How does a binder grip a surface where greasy side chains lie among long, positively charged ones? It has to bury the nonpolar patches while leaving the charges with water or a polar partner. Here that surface belongs to a Toprim domain-containing protein from a Candidatus Aenigmatarchaeota archaeon, and the binder is a nanobody. Nothing is tested at the bench: all structures and binding effects are model predictions.

Target: MDKEMEAFLELKNLVEKMNVEISCVLVEGRKDKEALQKIGYKGKIVYANELRKAKGKIVILTDFDEEGKEIAKRIIRILGERNVDMFFRNEIGKILKSIGRNDIQAISNLCKKYEKFL

Starting nanobody: QVQLQESGGGLVQAGGSLRLSCAASGGIEGFIFVAWFRQAPGKAREFAAGINLVYLSTDYEDSVKGRFTISRDNAKNTMYLQMNSLKPEDTAVYYCAALSADSSTSDDWKKNMDYWGKGTQVTVSS

Modelled complex:
């Protein structure tokens, strides 16, 4: 099984756990929201600039480059560590890194490549 | 309880400069947006400058663009408004305002901030 297909299947399984375990996902933009919906996330998605709409246990899915990591740190300071789940963010980051990516857009690319398995 | 305190206002000649400061009790880390508003005599309070604390992006009213600069002091959790090339039309009470992450206020943040300072007078003489 190639690395990209393995990453795609791991992301699908992880997102199904997110559908059960978390209250909302924070994203930077519309394309990030669409990528999460395409891979099967069915819960609430809130834009980071509308942070007040995020309630409950929150997963932050800004990109994993330096800028995206700094945005995530600021969000954690604003929301408080108790309200943020880092497990899913960290696991998604590891999966994307395994295929040389650090951006949420990679999820959309994997969905296009493996559309038949959605 | 959050309290905002402005300082740095005063009387200045046209063409001059002033620097306003806004300190928040407990720091600014719990806010998603901080802004300066101003109210000239007999007019409605209006947005002048703001900074989004998630993205660190800034926004300015057209009449102050290029003359005013909003910034923050990372070490002290203080926000500043540097006002250059001041005009008599800039005469107003200037208010610091903040929007909290846990607020139930409407999404029209330029009109509906959660916390307001008492204001500081800026008077620009010709």
């Amino acid at each position: 099984m190639d690395k990209e297909m393995e990453a795609f299947l791991e992301l699908k399984n992880l997102v199904e756990k997110m559908n059960v375990e978390i209250s909302c996902v924070l994203v930077e933009g519309r394309k990030d929201k669409e990528a999460l919906q395409k891979i099967g996330y069915k819960g609430k998605i809130v834009y980071a600039n509308e942070l007040r709409k995020a309630k409950g246990k929150i997963v932050i899915l800004t990109d994993f480059d330096e800028e995206g990591k700094e945005i995530a740190k600021r969000i954690i300071r604003i929301l408080g560590e108790r309200n943020v789940d880092m497990f899913f963010r960290n696991e998604i980051g590891k999966i994307l890194k395994s295929i040389g990516r650090n951006d949420i857009q990679a999820i959309s690319n994997l969905c296009k490549k493996y559309e038949k398995f959605l | 309880q959050v309290q905002l305190q402005e300082s740095g206002g005063g009387l200045v000649q046209a063409g001059g400069s002033l620097r306003l400061s806004c300190a928040a009790s407990g720091g600014i880390e719990g806010f998603i947006f901080v802004a300066w508003f101003r109210q000239a005599p007999g007019k409605a309070r209006e947005f002048a400058a703001g900074i989004n604390l998630v993205y660190l992006s800034t926004d300015y009213e057209d009449s102050v663009k290029g003359r005013f600069t909003i910034s923050r002091d990372n070490a002290k959790n203080t926000m500043y408004l540097q006002m250059n090339s001041l005009k008599p039309e800039d005469t107003a009470v200037y208010y610091c305002a903040a929007l909290s992450a846990d607020s139930s206020t409407s999404d029209d943040w330029k009109k509906n901030m959660d916390y307001w300072g008492k204001g500081t007078q800026v008077t620009v003489s010709s």

Numbering is sequential along each chain rather than by an antibody scheme. Mutations are always in the nanobody, and the starting design is the first lead.

Problem 1. What does Tyr55Asn/Asp107Tyr, in CDR2 and CDR3, do to the starting design?

Solution. Predicted binding is greatly reduced. Originally, Tyr55 rests against target Ala48, Asn49 and Ile71, while Asp107 forms a salt bridge with target Lys53, close to the like-charged Glu50. The variant cannot be placed reliably. Losing the aromatic ring, the charge or both could be responsible. The lead stands.

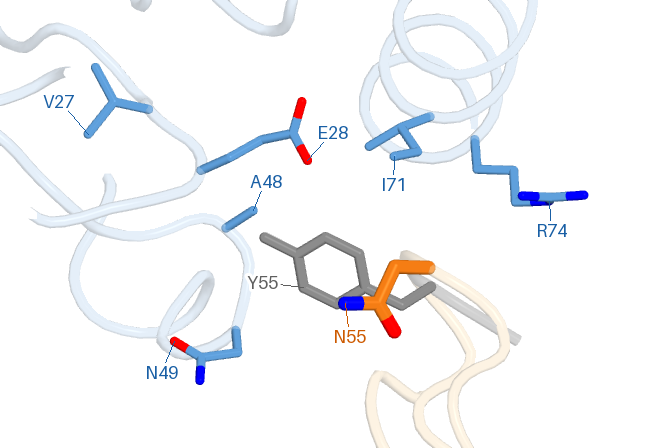
Tyr55Asn near target Ala48, Asn49 and Ile71, with the old side chain gray, the new one orange and target residues blue. Dashes in these pictures mark polar contacts in a single prediction; the description keeps to bonds found in a majority of the models.

Problem 2. How does Val54Ile/Thr105Gly, in CDR2 and CDR3, compare?

Solution. Predicted affinity increases, and this becomes the current lead. Ile54 keeps valine's contact with target Ile75 and its backbone hydrogen bond to Arg74, and also reaches Leu51. Gly105 gives up threonine's backbone bond to target Arg52, and binder Ile32 leaves target Ile78. Fuller nonpolar packing at 54 is a plausible cause, but neither mutation is tested alone.

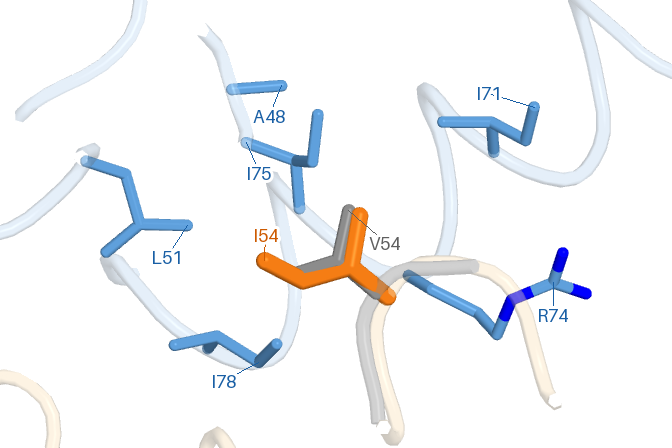
Val54Ile beside target Leu51, Arg74 and Ile75.

Problem 3. What follows from Ala101Val in CDR3?

Solution. Predicted binding is improved. Alanine only grazes target Leu51, Arg52 and Ile78, whereas valine settles against Leu51 and Ile78, its extra methyl groups probably filling space between these helical residues. Binder Ile32 trades Leu51 for Ile78. Val101 is carried forward.

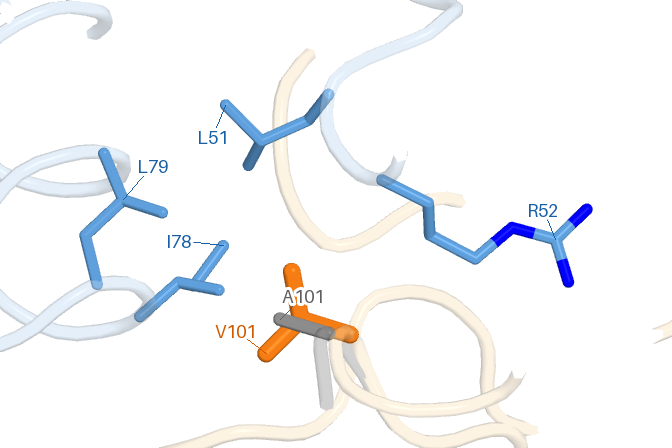
Ala101Val among target Leu51, Arg52, Ile78 and Leu79.

Problem 4. Does Trp109Tyr in CDR3 make a difference?

Solution. Predicted binding is essentially unchanged. Either ring merely brushes target Asn49 and Arg52, so there seems to be little to gain or lose. Trp109 stays.

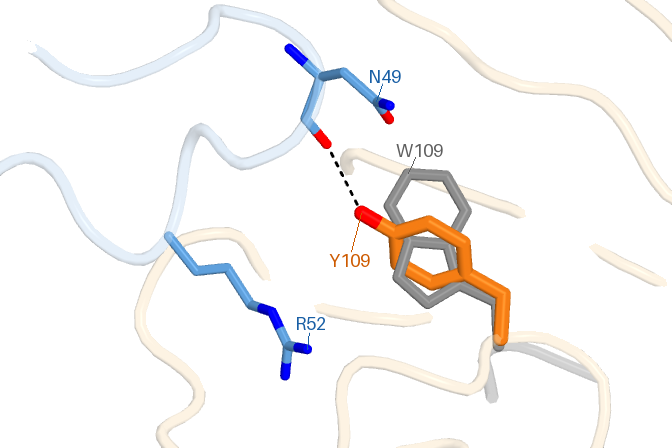
Trp109Tyr near target Asn49 and Arg52.

Problem 5. How does the current lead respond to Gly30Asp/Ile54Val, in CDR1 and CDR2?

Solution. Predicted affinity decreases. Gly30 hardly meets target Arg77 and Ile78, while Asp30 forms a salt bridge with Arg77. Binder Leu99 and Ser103 also gain contacts with target Arg52. However, Val54 no longer reaches target Leu51, and binder Ile32 loses Ile78. The lost packing may outweigh the gains, though Asp30 could carry its own cost. Neither mutation is kept.

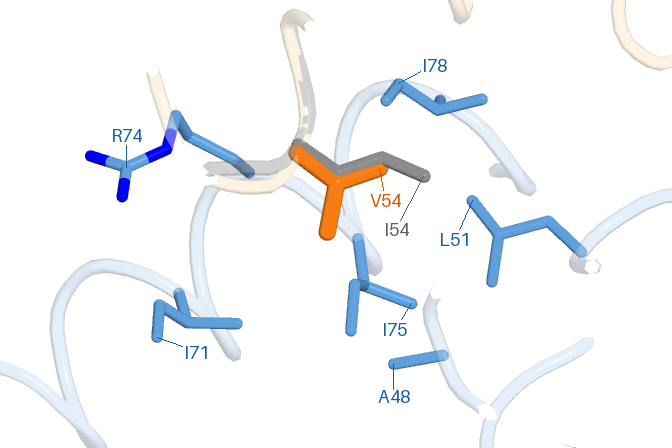
Ile54Val with target Leu51, Arg74 and Ile75.

Problem 6. What happens with Ile32Leu in CDR1?

Solution. This trial reduces predicted binding. Isoleucine lies against target Arg52 and Ile78; leucine keeps Arg52 but swaps Ile78 for Leu51, and binder Ser103 loses its hydrogen bond to Arg52. Since the two are isomers, the position of the branch probably matters. Ile32 remains.

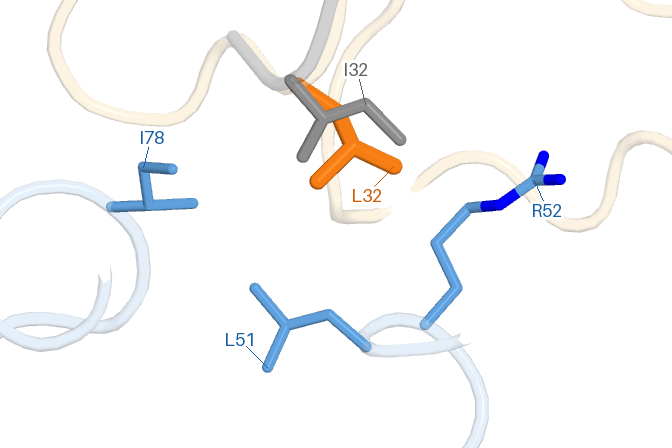
Ile32Leu beside target Leu51, Arg52 and Ile78.

Problem 7. What is the effect of Ser103Gly in CDR3?

Solution. Predicted affinity increases. Serine's hydrogen bond to target Arg52 gives way to one from the glycine backbone. Around the same arginine, binder Gly105 adds a backbone bond, Asp114 a salt bridge and Leu99 a nonpolar contact. Glycine's flexibility may let the loop close around Arg52, apparently outweighing the contacts that binder Ile32, Tyr55 and Val101 lose with target Ile78, Asn49 and Leu51, respectively. Gly103 joins the current lead.

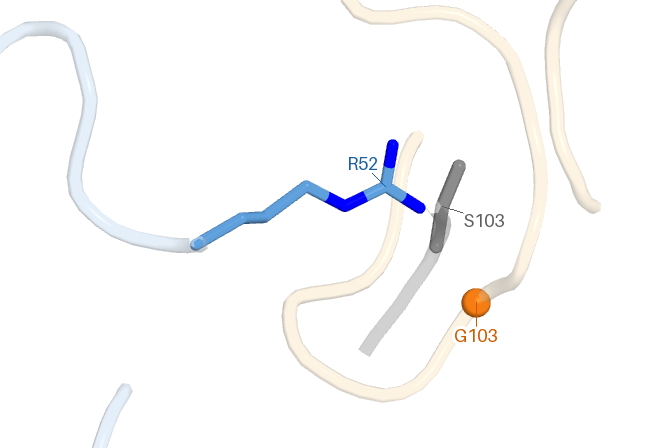
Ser103Gly next to target Arg52.

Problem 8. Where does Leu99Gln in CDR3 leave the design?

Solution. Predicted binding stays about level. Glutamine lies along target Arg52 as leucine does, and binder Ile32 picks up target Leu51. The position appears to tolerate a polar side chain, but the lead keeps leucine.

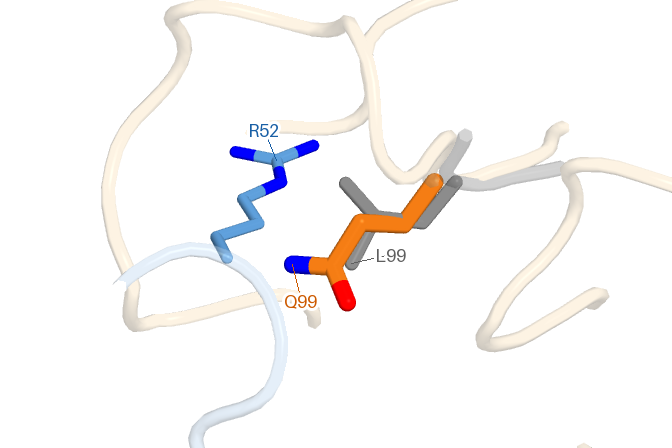
Leu99Gln alongside target Arg52.

Problem 9. How does Gly103Gln/Asp114Glu, both in CDR3, fare?

Solution. Predicted affinity decreases sharply. In the current lead, the Gly103 backbone and the Asp114 carboxylate both hold target Arg52; the variant yields no trustworthy binding geometry. Glutamine may crowd the loop, or the longer glutamate may misplace the charge, and this trial cannot separate them. Both are dropped.

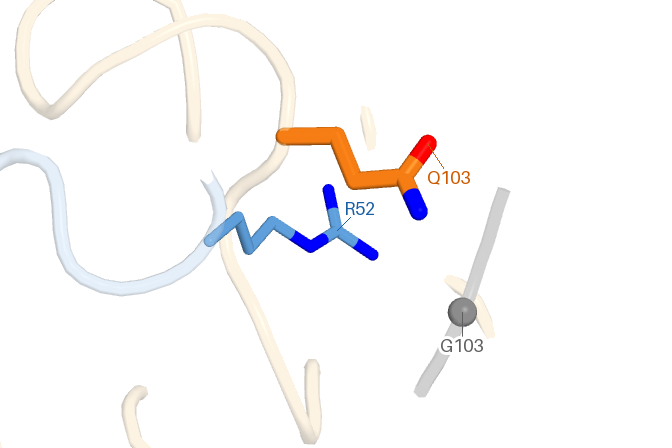
Gly103Gln near target Arg52, with the variant laid onto the earlier design's pose.

Problem 10. What comes of Ile28His/Leu56Asp, in CDR1 and CDR2?

Solution. There is no clear change in predicted binding. Binder position 28 makes no lasting contact with either side chain. Asp56 preserves leucine's contact with target Arg74 and adds a salt bridge, whose benefit may be cancelled by the cost of stripping water from the charges. The lead stays as it is.

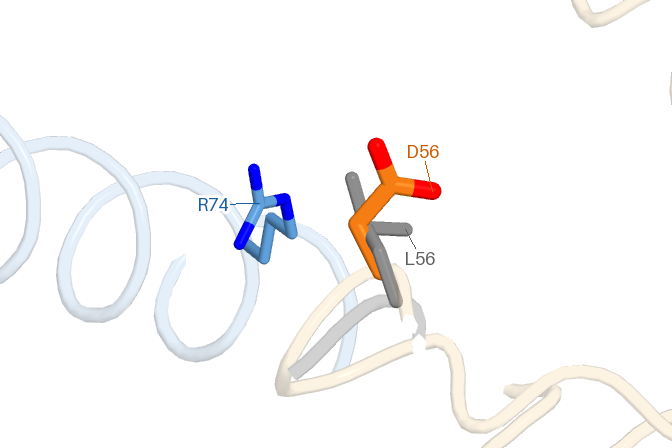
Leu56Asp beside target Arg74.

Problem 11. How does Ile54Leu in CDR2 affect binding?

Solution. Predicted binding is reduced. Leucine retains target Ile75 and the backbone bond to Arg74, but touches Ala48 in place of Leu51. This lone mutation suggests that isoleucine's shape fits the hydrophobic patch more closely. Ile54 is retained.

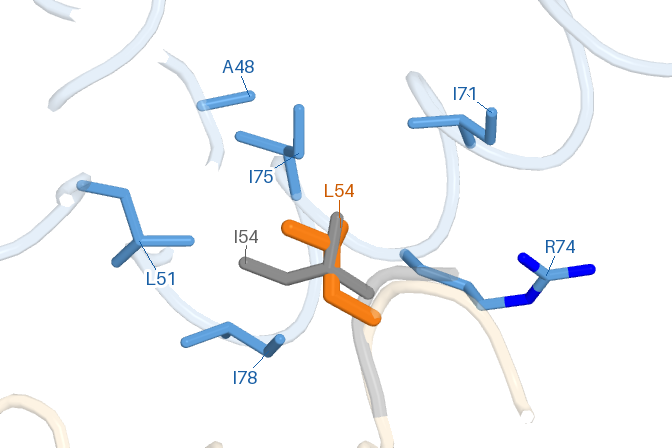
Ile54Leu among target Ala48, Leu51, Arg74 and Ile75.

Problem 12. What does Leu53Glu in CDR2 bring?

Solution. Predicted affinity is much the same. Binder Leu53 only skims target Arg74 and Ile78, while glutamate forms a salt bridge with Arg77. Water probably competes well for such a pairing. The mutation is not adopted.

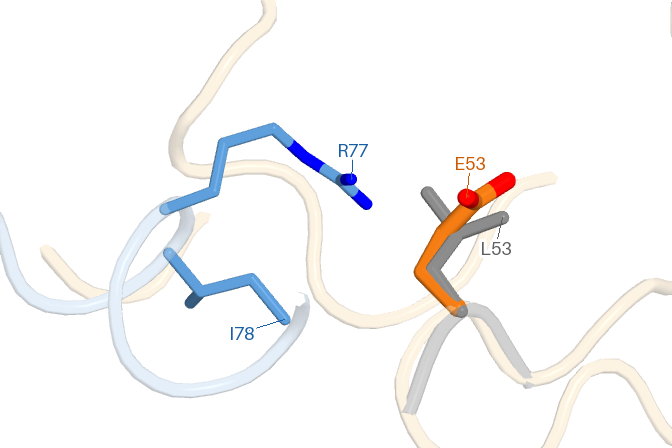
Leu53Glu near target Arg77 and Ile78.

Problem 13. What results from Leu99Val in CDR3?

Solution. The trial leaves predicted binding roughly unchanged. The shorter valine nearly loses touch with target Arg52, while binder Ile32, Ile54 and Tyr55 gain contacts with target Leu51, Ala48 and Glu28, respectively. Together with the glutamine result, this suggests a permissive position. Leu99 stays.

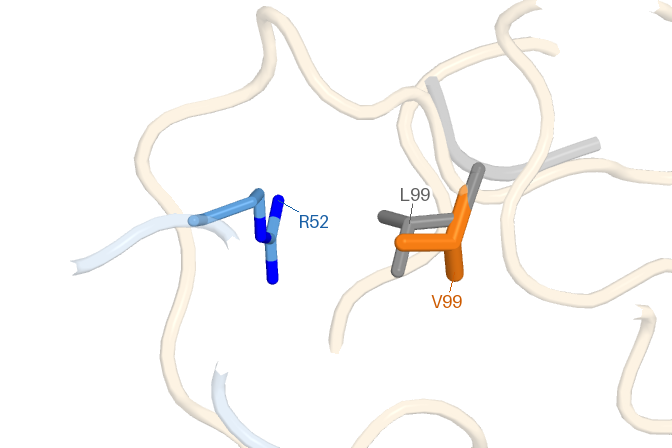
Leu99Val next to target Arg52.

Problem 14. What is the outcome of Ile32Glu/Tyr55Asn, in CDR1 and CDR2?

Solution. Predicted binding is much reduced. In the current lead, Ile32 leans on target Arg52 and Tyr55 on target Ile71; with both made polar, the model finds no dependable placement. Both trials containing Asn55 end this way, which points to the tyrosine, but each includes another mutation. The lead is unaltered.

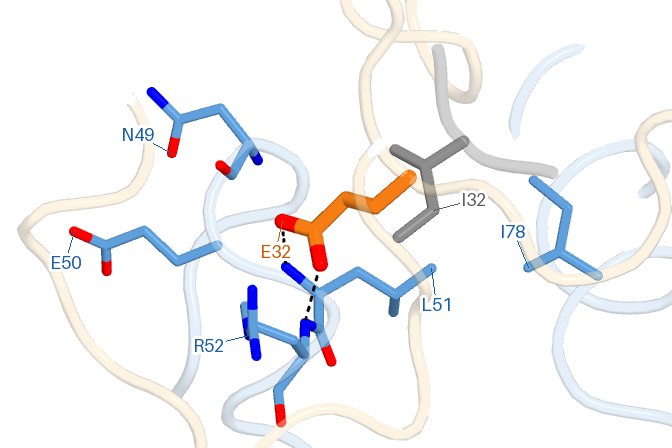
Ile32Glu near target Glu50, Leu51, Arg52 and Ile78.

Problem 15. How does Glu29Arg/Ile54Tyr, in CDR1 and CDR2, perform?

Solution. Predicted affinity decreases. Binder position 29 only grazes target Arg77 either way. Tyr54 keeps isoleucine's contacts, adds target Ala48 and Ile78, and hydrogen-bonds to the backbone of Ala48 and Asn49. Binder Ile32 and Tyr55 also gain target Leu51 and Glu28. These contacts do not explain the decline; ring strain against the surface or repulsion between binder Arg29 and target Arg77 is possible. Neither mutation is kept.

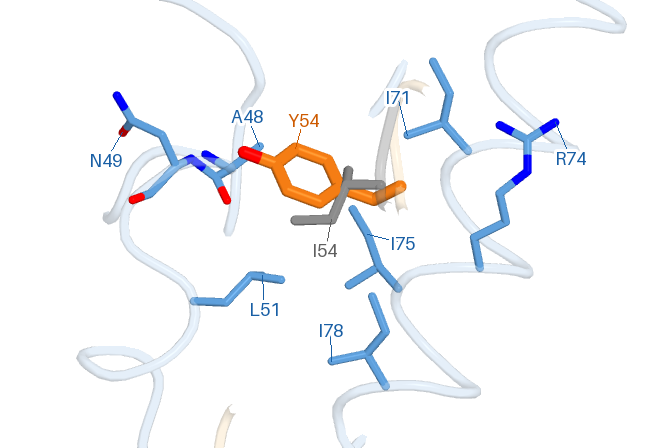
Ile54Tyr among target Ala48, Asn49, Leu51, Ile75 and Ile78.

The best design overall is the lead from trial 7, carrying Val54Ile/Ala101Val/Ser103Gly/Thr105Gly. Its predicted binding is greatly improved over the start, with moderate confidence in the modelled interface.

Final nanobody: QVQLQESGGGLVQAGGSLRLSCAASGGIEGFIFVAWFRQAPGKAREFAAGINLIYLSTDYEDSVKGRFTISRDNAKNTMYLQMNSLKPEDTAVYYCAALSVDGSGSDDWKKNMDYWGKGTQVTVSS

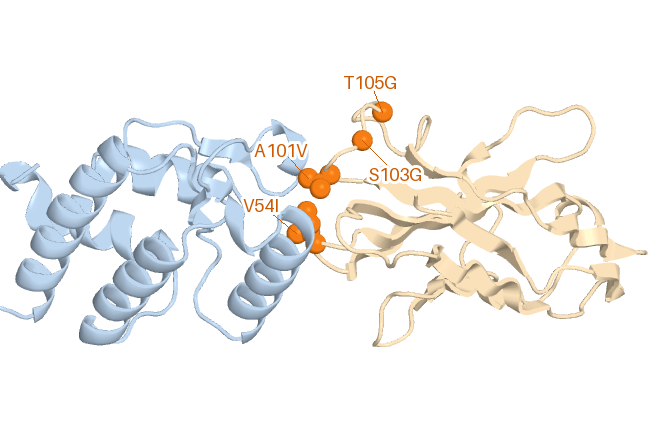
The whole final complex, with the target pale blue, the binder pale orange and side chains that differ from the start as orange spheres.

What does this target want from a binder? The predictions favor well-shaped nonpolar side chains against its helices: binder Ile54 on target Leu51 and Ile75, with a backbone bond to Arg74, Val101 on Ile78, and Ile32 along Arg52. Tyr55, on target Ile71, also seems worth preserving. They further favor a CDR3 that surrounds target Arg52, offering backbone hydrogen bonds from Ser100, Gly103 and Gly105 and salt bridges from Asp107 and Asp114. Binder positions 56, 99 and 109 appear more forgiving.

The predictions argue against leucine at binder positions 32 or 54, against making 32 and 55 polar together, and against enlarging 103 and 114 together. Added salt bridges to target Arg74 or Arg77 bring no predicted gain in these trials, so the favored approach is to fit the hydrophobic patch closely and keep the loop around Arg52 flexible.